# Shaping an antibody against the chaperone NapD

The target, NapD: MSAQVIQAEQVQEPPLNILGLVVRCVPDQIGPVRQSICALRGAEIHAEDPAGKLVVTLEQLPGEPPIKAIDQIERISGVVSTSLVYHFCDA

The starting antibody Fv, heavy and light chains: VH: DVQLQESGPSLVKPSQTLSLTCSVTGDSIRNQLWSWIRKFPGNRLEYMGYVFDKELKYYNPSLKSRISITRDTSKNQYYLDLNSVTTEDTATYYCANYRLSYWGQGTLVTVSA VL: DIVLTQSPATLSVTPGNSVSLSCRASQSVDDWLHWYQQKSHESPRLLIKFASTRMSGIPSRFSGSGSGTDFTLSINSVETEDFGMYFCQQTDDDPSTFGGGTKLEIK

This is the structural model for those sequences.
């Protein structure tokens, strides 16, 4: 099977890290928080509820420190806290 | 509520491995990234690296293959191993969370023959 | 590595007066710059995150400003508990780096 050859020639990518986060925000701010998260490169919302809880995945972008990526969400107005959950599944 | 405390030897001989433990209380270490920082004589701070798990960790290139940061969630502890130390590794070592908003008290490690 | 240069190295001030501490980056770090205080025999304490956001519990006499390469920590009406070391840190690019510090002396 030779299909993997193209992928092997690009193998010097760092390990792909998808950060799974539980984001809690002030409930009446969920709309603006959703928009702010959706504007971030590599961020995707998988679930939310009216109480202000969002389940978010965040891809590690090339050259961007993972700590910086998490803080881009944490600093959004209306965000109360983030909890890092490794191995979040896109199911 | 979250408290961090460094523990380990205060004196290490050159060429040996410096091994430190950070004990975390008040929260689980499982859901955060955890850092090591050191402060040299003369007030220079150096960010050493962080750990979340085997796949998500970072080591300062200045330390290259000498450094390893690991964790044990069952003990709520994470660890620093620094190999092949020299007197230039004499410093106060701090553990901290990834935002550096919680710091341990610091432990002075002297590397001397 | 991004070099952060703090000035002055030592700043002597009479309580009640105001001071400004400088941190200059060797390249733009946008607003990914943070300020810490370290008093004698204590661990560093995060004062200001993201150039200008004061941490909870930090007195309002502390403020931060700047972006890009030039940053300032201002302390209005310095109090005796403010003396100690002040460090800036950038988290824009790996490795994260710290400035060399400014020692604030009361007198």
């Amino acid at each position: 099977m030779s299909a993997q050859v193209i992928q092997a020639e690009q193998v010097q990518e760092p390990p792909l890290n998808i950060l799974g986060l539980v984001v809690r925000c002030v409930p009446d701010q969920i709309g603006p928080v959703r928009q702010s998260i959706c504007a971030l490169r590599g961020a995707e919302i998988h679930a939310e509820d009216p109480a202000g809880k969002l389940v978010v995945t965040l891809e590690q972008l090339p050259g961007e420190p993972p700590i910086k990526a998490i803080d881009q969400i944490e600093r959004i107005s209306g965000v109360v806290s983030t909890s890092l959950v490794y191995h979040f599944c896109d199911a | 509520d979250v408290q961090l405390q460094e523990s380990g030897p205060s004196l290490v001989k050159p060429s040996q491995t410096l091994s430190l433990t950070c004990s975390v209380t008040g929260d689980s270490i499982r859901n955060q990234l955890w850092s090591w920082i050191r402060k040299f004589p003369g007030n220079r701070l150096e960010y050493m690296g962080y750990v979340f798990d085997k796949e998500l960790k970072y080591y300062n290139p200045s330390l290259k293959s000498r450094i390893s940061i690991t964790r044990d969630t069952s003990k709520n502890q994470y660890y620093l191993d620094l190999n092949s130390v020299t007197t230039e590794d004499t410093a106060t070592y701090y553990c901290a969370n990834y935002r550096l908003s919680y710091w341990g008290q610091g432990t002075l490690v002297t590397v001397s023959a | 590595d991004i070099v952060l240069t703090q000035s002055p190295a030592t700043l002597s001030v009479t309580p009640g007066n105001s001071v400004s501490l400088s941190c200059r980056a060797s390249q733009s770090v946008d607003d990914w710059l943070h300020w810490y205080q370290q008093k004698s025999h204590e661990s560093p304490r995060l004062l200001i995150k993201f150039a200008s956001t004061r941490m909870s519990g930090i007195p309002s006499r502390f403020s931060g400003s700047g972006s890009g390469t030039d940053f300032t920590l201002s302390i209005n009406s310095v109090e005796t508990e403010d003396f100690g070391m002040y460090f800036c840190q950038q988290t824009d690019d790996d490795p994260s780096t710290f400035g060399g510090g400014t020692k604030l002396e009361i007198k």

Numbering runs sequentially along each chain. Antibody residues are marked heavy or light; all others belong to NapD. The light chain faces charged residues on a helix, Lys68, Asp71 and Arg75. The heavy chain spans that helix and a strand bearing Leu84.

Every structure and binding outcome here is computed, and none comes from an assay. Each mutant is compared with the baseline, the best design so far.

## Light phenylalanine 50 to tyrosine

Light Phe50, in CDR-L2, rests against Asp71 and Arg75. Can an added hydroxyl be regarded as beneficial?

Prediction: Yes, greatly, and this becomes the baseline. Tyrosine keeps both contacts and hydrogen-bonds to Asp71, which probably suits this charged patch better than a bare ring.

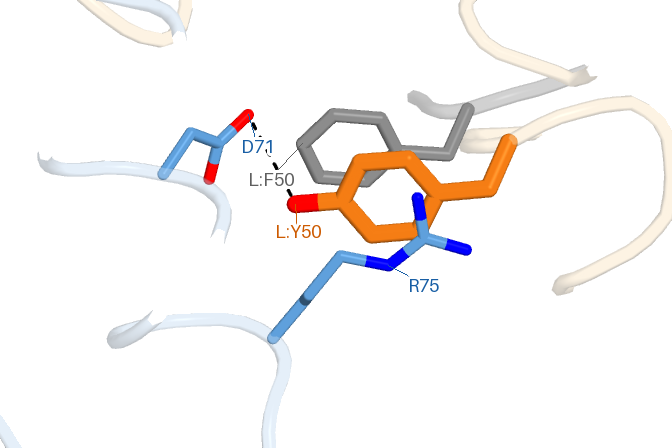
Light phenylalanine 50 to tyrosine beside Asp71 and Arg75, with the old side chain gray, the new orange and target residues blue. The close-ups each come from a single predicted structure, whose polar contacts are dashed; a bond that most other predictions lack is treated as absent in the text.

## Heavy lysine 54 to serine, light threonine 91 to serine

Heavy Lys54 has no steady contact, and light Thr91 only grazes Lys68. Is this pair worth making?

Prediction: Probably, yes. Binding gains, and both changes carry forward. Neither serine adds a contact, so the gain is unexplained.

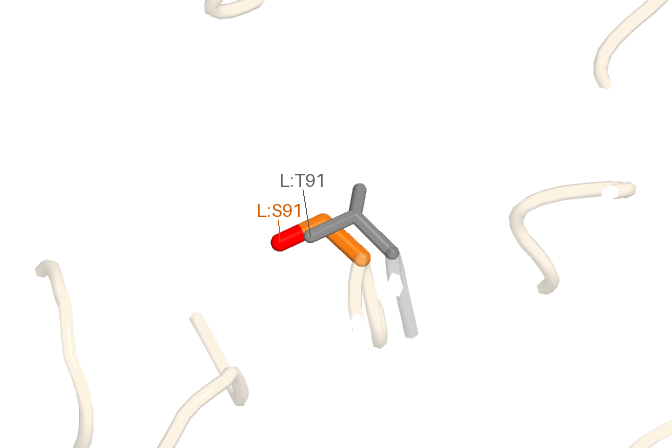
Light threonine 91 to serine, with no target residue close enough to draw.

## Heavy asparagine 31 to arginine, light tryptophan 32 to tyrosine, light tyrosine 50 to phenylalanine

Heavy Asn31 hydrogen-bonds to the Leu84 backbone, light Trp32 covers Lys68, Asp71, Gln72 and Arg75, and light Tyr50 bonds to Asp71. Tighter, looser or the same?

Prediction: Much looser. Heavy Arg31 keeps only the backbone-to-backbone bond, light Tyr32 misses Gln72, and light Phe50 cannot bond to Asp71. Each loss may contribute.

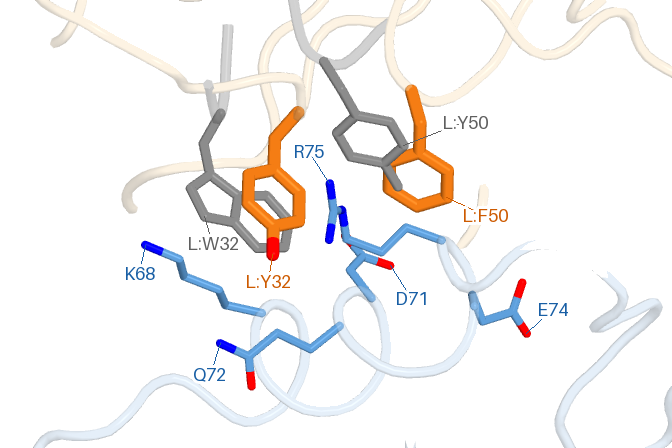
Light tryptophan 32 to tyrosine and tyrosine 50 to phenylalanine, with Lys68, Asp71, Gln72, Glu74 and Arg75.

## Heavy lysine 57 to leucine

Heavy Lys57, in CDR-H2, makes no lasting contact. Is this change bad news for binding?

Prediction: No, it is about neutral, and the baseline stays. Leucine makes no steady contact either, which may explain the indifference, although heavy Leu33 slips off Ile67 and Leu84.

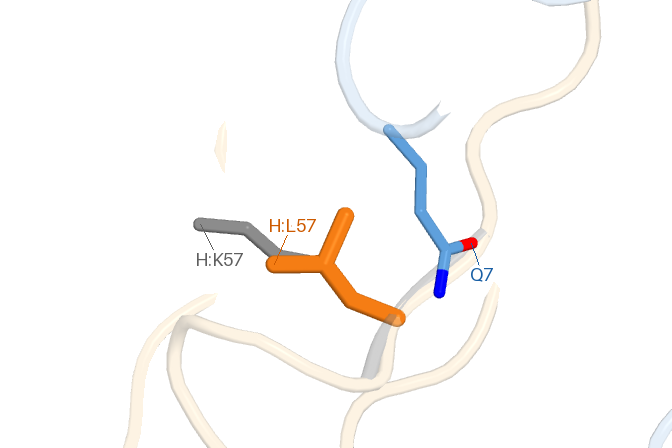
Heavy lysine 57 to leucine near Gln7, with the old binder laid onto the new pose.

## Light aspartate 94 to tyrosine

Light Asp94, in CDR-L3, lies against Pro65 in the loop before the helix. Is binding preserved?

Prediction: No, it is greatly reduced. Tyrosine touches Pro65 and also Ile67, but heavy Phe52 and Asp53 lose His87. The added bulk or lost charge may disturb how the antibody sits.

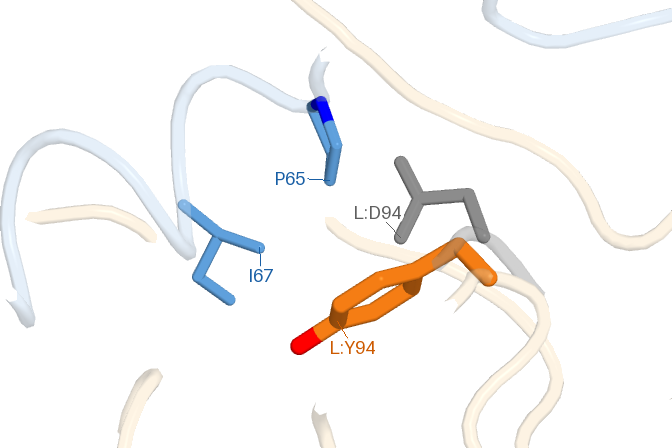
Light aspartate 94 to tyrosine, with Pro65 and Ile67.

## Light tyrosine 50 to phenylalanine

Light Tyr50 bonds to Asp71 and leans on it and Arg75. Is removing just the hydroxyl beneficial?

Prediction: No, it is detrimental. Phenylalanine retains only Arg75, supporting the idea that the hydroxyl secures the ring at Asp71.

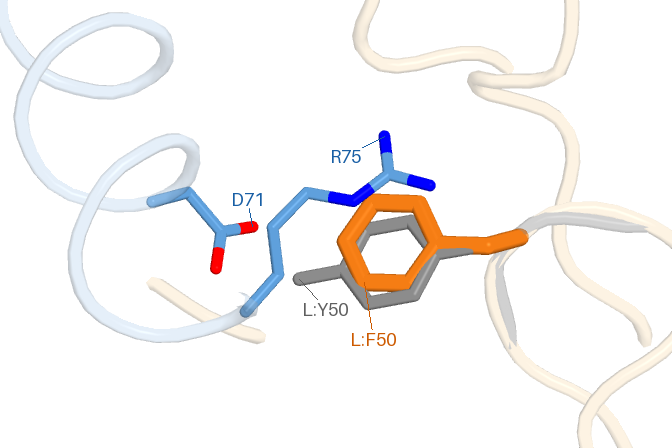
Light tyrosine 50 to phenylalanine by Asp71 and Arg75, with the old binder laid onto the new pose.

## Light aspartate 31 to glutamate

Light Asp31, in CDR-L1, forms a salt bridge with Arg75. Is a longer acid worth it?

Prediction: Probably not; binding falls steeply. The bridge survives, but heavy Asn31 and Gln32 lose hydrogen bonds to the strand. The extra length may nudge the whole antibody.

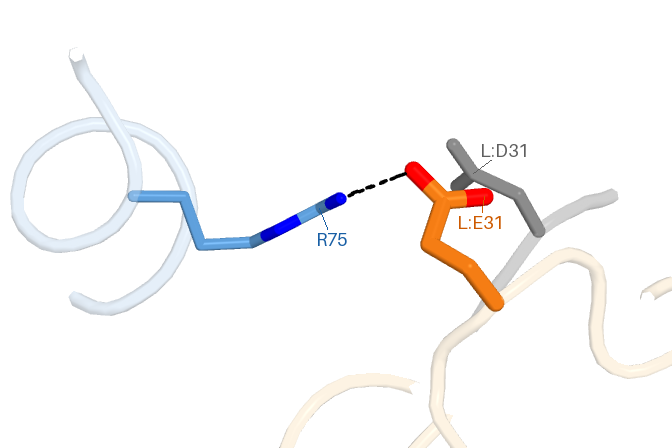
Light aspartate 31 to glutamate, with Arg75.

## Heavy tyrosine 50 to proline, phenylalanine 52 to proline, tyrosine 98 to arginine

Heavy Tyr50 touches Ile67, and heavy Phe52 touches Leu84 and His87. Heavy Tyr98 covers Ile67, Ile70 and Asp71 and bonds to Glu74. What is the verdict?

Prediction: Far looser. Arginine bridges to Asp71, but neither proline holds a contact, the pose shifts, and heavy Asn31 loses its bonds to Leu84. Prolines probably distort the backbone as well as removing hydrophobic cover.

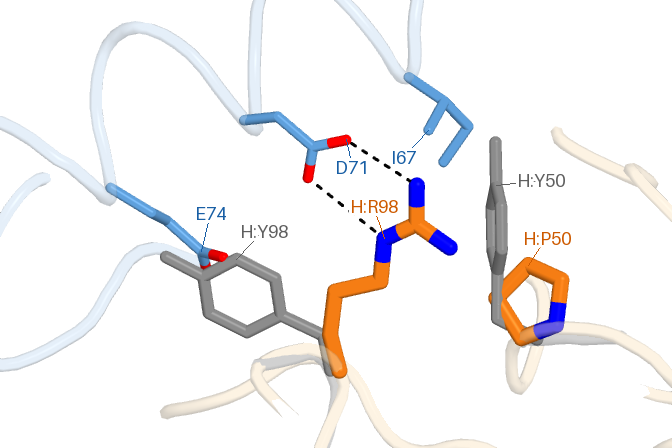
Heavy tyrosine 98 to arginine and tyrosine 50 to proline near Ile67, Asp71 and Glu74, with the old binder laid onto the new pose.

## Heavy tyrosine 98 to arginine, light aspartate 31 to serine, light aspartate 93 to asparagine

Heavy Tyr98 lies along the helix, light Asp31 pairs with Arg75, and light Asp93 brushes Gly63 and Pro65. Is this mutant bad news?

Prediction: Yes, binding suffers. Heavy Arg98 bridges to Asp71 and Glu74, but heavy Arg99 and light Tyr50 lose their bonds to Asp71, perhaps through competition. Light Ser31 offers Arg75 only a hydrogen bond.

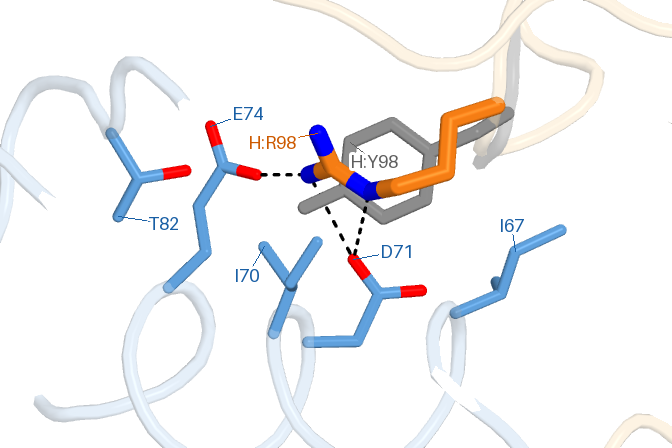
Heavy tyrosine 98 to arginine, with Ile67, Ile70, Asp71, Glu74 and Thr82.

## Heavy glutamine 32 to serine, heavy glutamate 55 to threonine, light aspartate 93 to asparagine

Heavy Gln32 bonds to the Thr82 backbone, heavy Glu55 rests on His87, and light Asp93 skims Gly63 and Pro65. Is binding preserved?

Prediction: Preserved and improved, giving a new baseline. Heavy Thr55 hydrogen-bonds to His87, including through backbone, and heavy Phe52 reaches Tyr86. Heavy Ser32 gives up the Thr82 bond, and light Asn93 remains peripheral. A better hold on the strand's end is plausible, but no change is isolated.

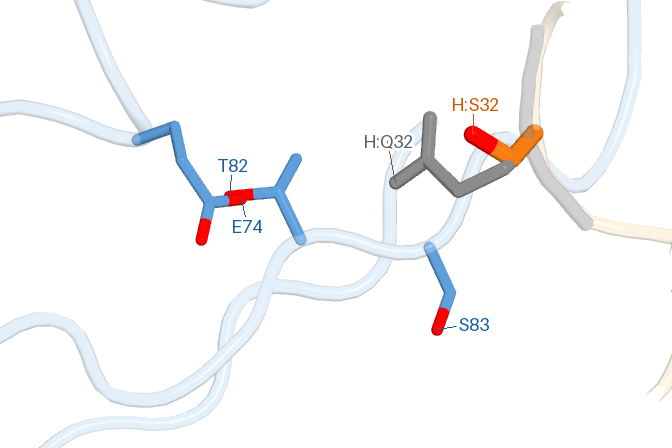
Heavy glutamine 32 to serine, with Glu74, Thr82 and Ser83.

## Light tryptophan 32 to tyrosine, aspartate 92 to serine

Light Trp32 spreads across the helix, and light Asp92 forms a salt bridge with Lys68. Can smaller side chains be beneficial here?

Prediction: No, they are strongly detrimental. Tyrosine touches only Lys68, and serine loses the bridge. Both coverage and charge pairing probably matter.

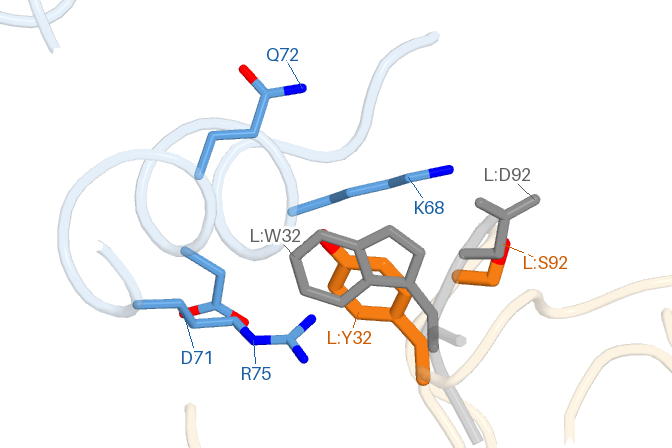
Light tryptophan 32 to tyrosine and aspartate 92 to serine, with Lys68, Asp71, Gln72 and Arg75.

## Light tyrosine 50 to glycine

Light Tyr50 still engages Asp71 and Arg75. Is removing its side chain worth it?

Prediction: Probably not; binding falls. Glycine scarcely reaches Arg75, and heavy Tyr98 and Arg99 lose some packing on the helix. Like phenylalanine, it cannot supply the hydroxyl that seems to count here.

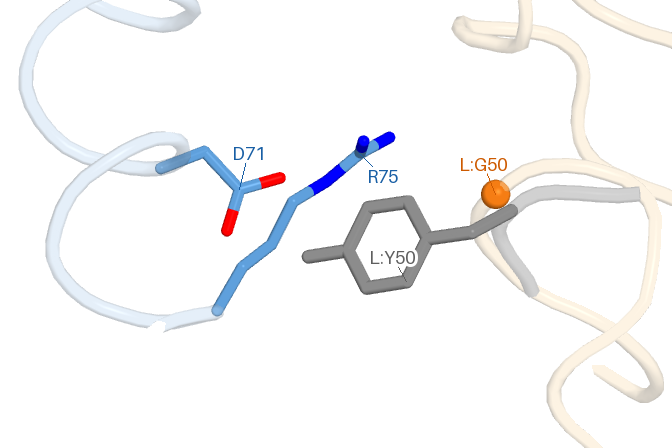
Light tyrosine 50 to glycine, with Asp71 and Arg75.

## Heavy asparagine 31 to glutamine, light tryptophan 32 to histidine, light aspartate 94 to phenylalanine

These residues hold the strand at Leu84, the helix face and Pro65, respectively. Tighter, looser or the same?

Prediction: Much looser. The model finds no reliable placement for this mutant, so its contacts cannot be read. Disturbing three separate footholds may be too much.

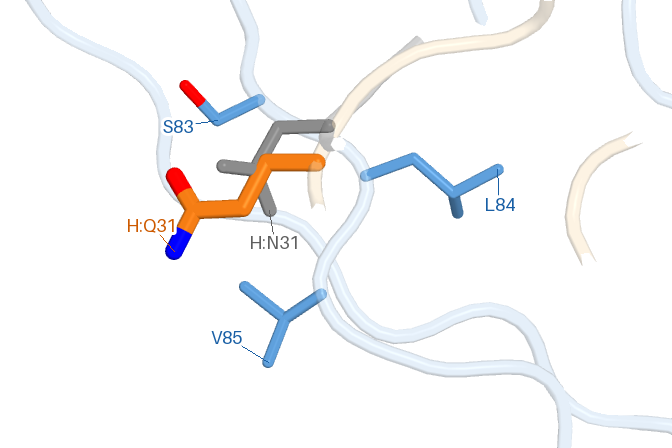
Heavy asparagine 31 to glutamine, with Ser83, Leu84 and Val85.

## Heavy serine 32 to isoleucine, phenylalanine 52 to alanine, arginine 99 to tyrosine

Heavy Ser32 grazes Leu84, heavy Phe52 covers Leu84, Tyr86 and His87, and heavy Arg99 bridges to Asp71 and Glu74. Is this bad news?

Prediction: Yes, binding suffers badly. Isoleucine just brushes Thr82, alanine leaves the strand largely uncovered, and tyrosine bonds to Glu74 but carries no charge. Lost packing and lost salt bridges could both contribute.

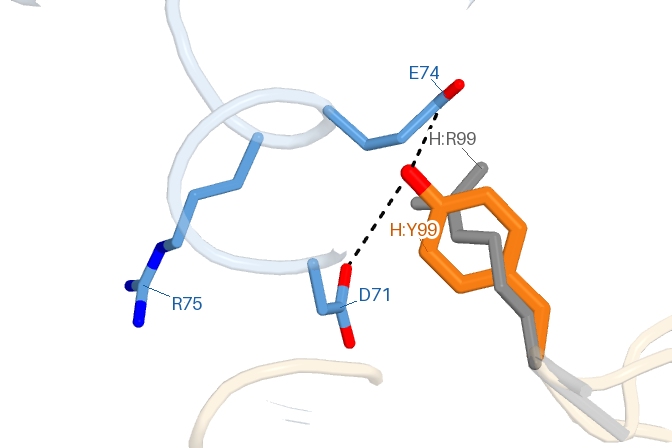
Heavy arginine 99 to tyrosine, with Asp71, Glu74 and Arg75.

## Light tyrosine 50 to asparagine, aspartate 92 to serine, aspartate 94 to asparagine

Light Tyr50 bonds to Asp71, light Asp92 pairs with Lys68, and light Asp94 touches Pro65. Is binding preserved?

Prediction: No, it drops sharply. Light Asn50 bonds to Arg75 instead, and light Asn94 keeps Pro65, but the Lys68 bridge is gone. Neutral polar groups seem poor substitutes for this ring and these acids.

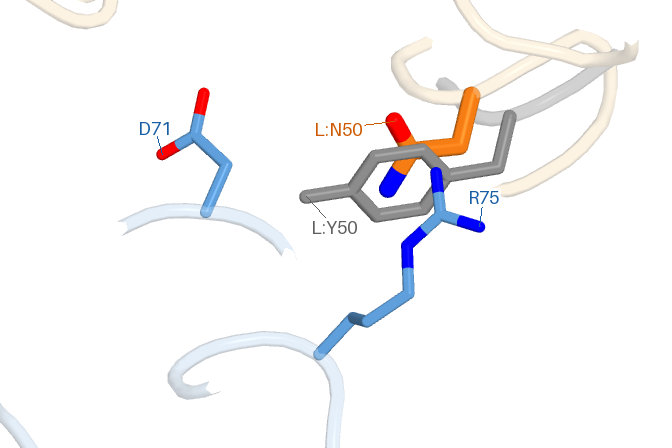
Light tyrosine 50 to asparagine, with Asp71 and Arg75.

## Heavy leucine 33 to valine, light aspartate 94 to isoleucine

Heavy Leu33 sits against Leu84, and light Asp94 against Pro65. Can this pair be regarded as beneficial?

Prediction: No, it is highly detrimental. Both new residues make only glancing contact, and light Tyr50 loses its Asp71 bond. Valine may be too short, and light position 94 may need its charge.

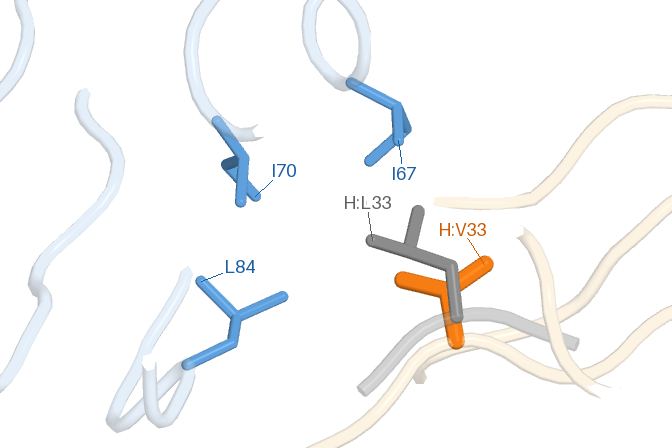
Heavy leucine 33 to valine, with Ile67, Ile70 and Leu84.

## Heavy leucine 56 to alanine, light serine 91 to lysine, light asparagine 93 to serine

Heavy Leu56 spans Pro66 and His87, while light Ser91 and Asn93 graze Lys68 and Pro65, respectively. Worth it?

Prediction: Probably not; binding falls a long way. Alanine loses Pro66, and light Ser93 has no steady contact. Lysine bridges to Asp71 while heavy Arg99 loses that bridge, again suggesting competition.

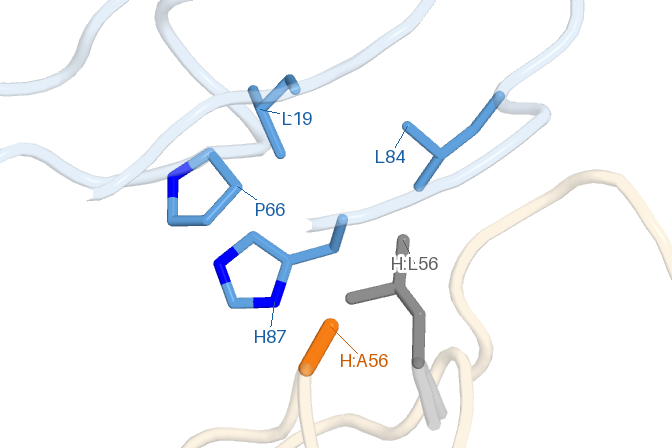
Heavy leucine 56 to alanine, with Leu19, Pro66, Leu84 and His87.

## Heavy arginine 99 to tyrosine

Heavy Arg99, in CDR-H3, pairs with both Asp71 and Glu74. What is the verdict on this change alone?

Prediction: Far looser. Tyrosine hardly reaches either acid, so the positive charge here appears central.

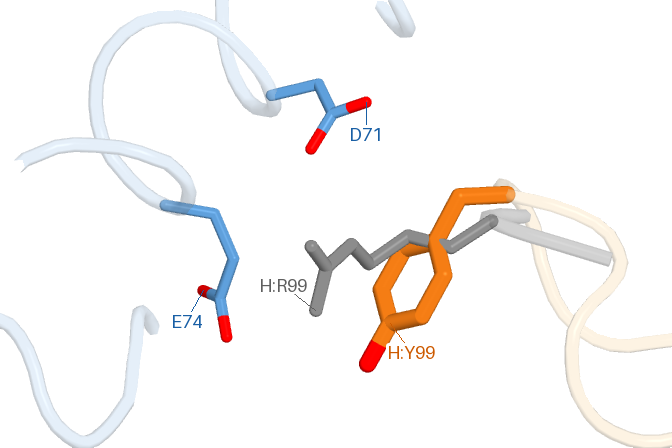
Heavy arginine 99 to tyrosine, with Asp71 and Glu74.

## What NapD wants from a binder

The best design carries heavy Ser32, Ser54 and Thr55 with light Tyr50, Ser91 and Asn93. It is predicted to bind far better than the start, with a confidently modelled interface.

Its sequence: VH: DVQLQESGPSLVKPSQTLSLTCSVTGDSIRNSLWSWIRKFPGNRLEYMGYVFDSTLKYYNPSLKSRISITRDTSKNQYYLDLNSVTTEDTATYYCANYRLSYWGQGTLVTVSA VL: DIVLTQSPATLSVTPGNSVSLSCRASQSVDDWLHWYQQKSHESPRLLIKYASTRMSGIPSRFSGSGSGTDFTLSINSVETEDFGMYFCQQSDNDPSTFGGGTKLEIK

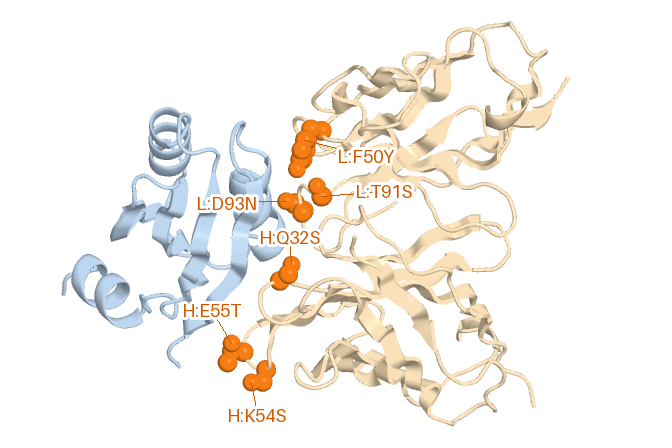
The final complex, with NapD pale blue, the antibody pale orange and side chains that differ from the start as orange spheres.

On the helix, the predictions favor matched charges: heavy Arg99 for Asp71 and Glu74, the short light Asp31 for Arg75, and light Asp92 for Lys68. They also favor a hydroxyl-bearing ring at light 50 and aspartate at light 94. Changes made alone support all of these except light Asp92.

Evidence from combined changes favors the broad light Trp32 over the helix, aromatic heavy Tyr50 and Tyr98 on Ile67, and hydrophobic heavy Leu33, Phe52 and Leu56 around Leu84, Pro66 and His87. Small polar residues, heavy Asn31 and Thr55, supply hydrogen bonds along the strand.

The predictions argue against shrinking those large side chains, placing prolines at heavy 50 and 52, or adding positive charges that compete for Asp71. A new contact is a poor bargain when established ones are lost.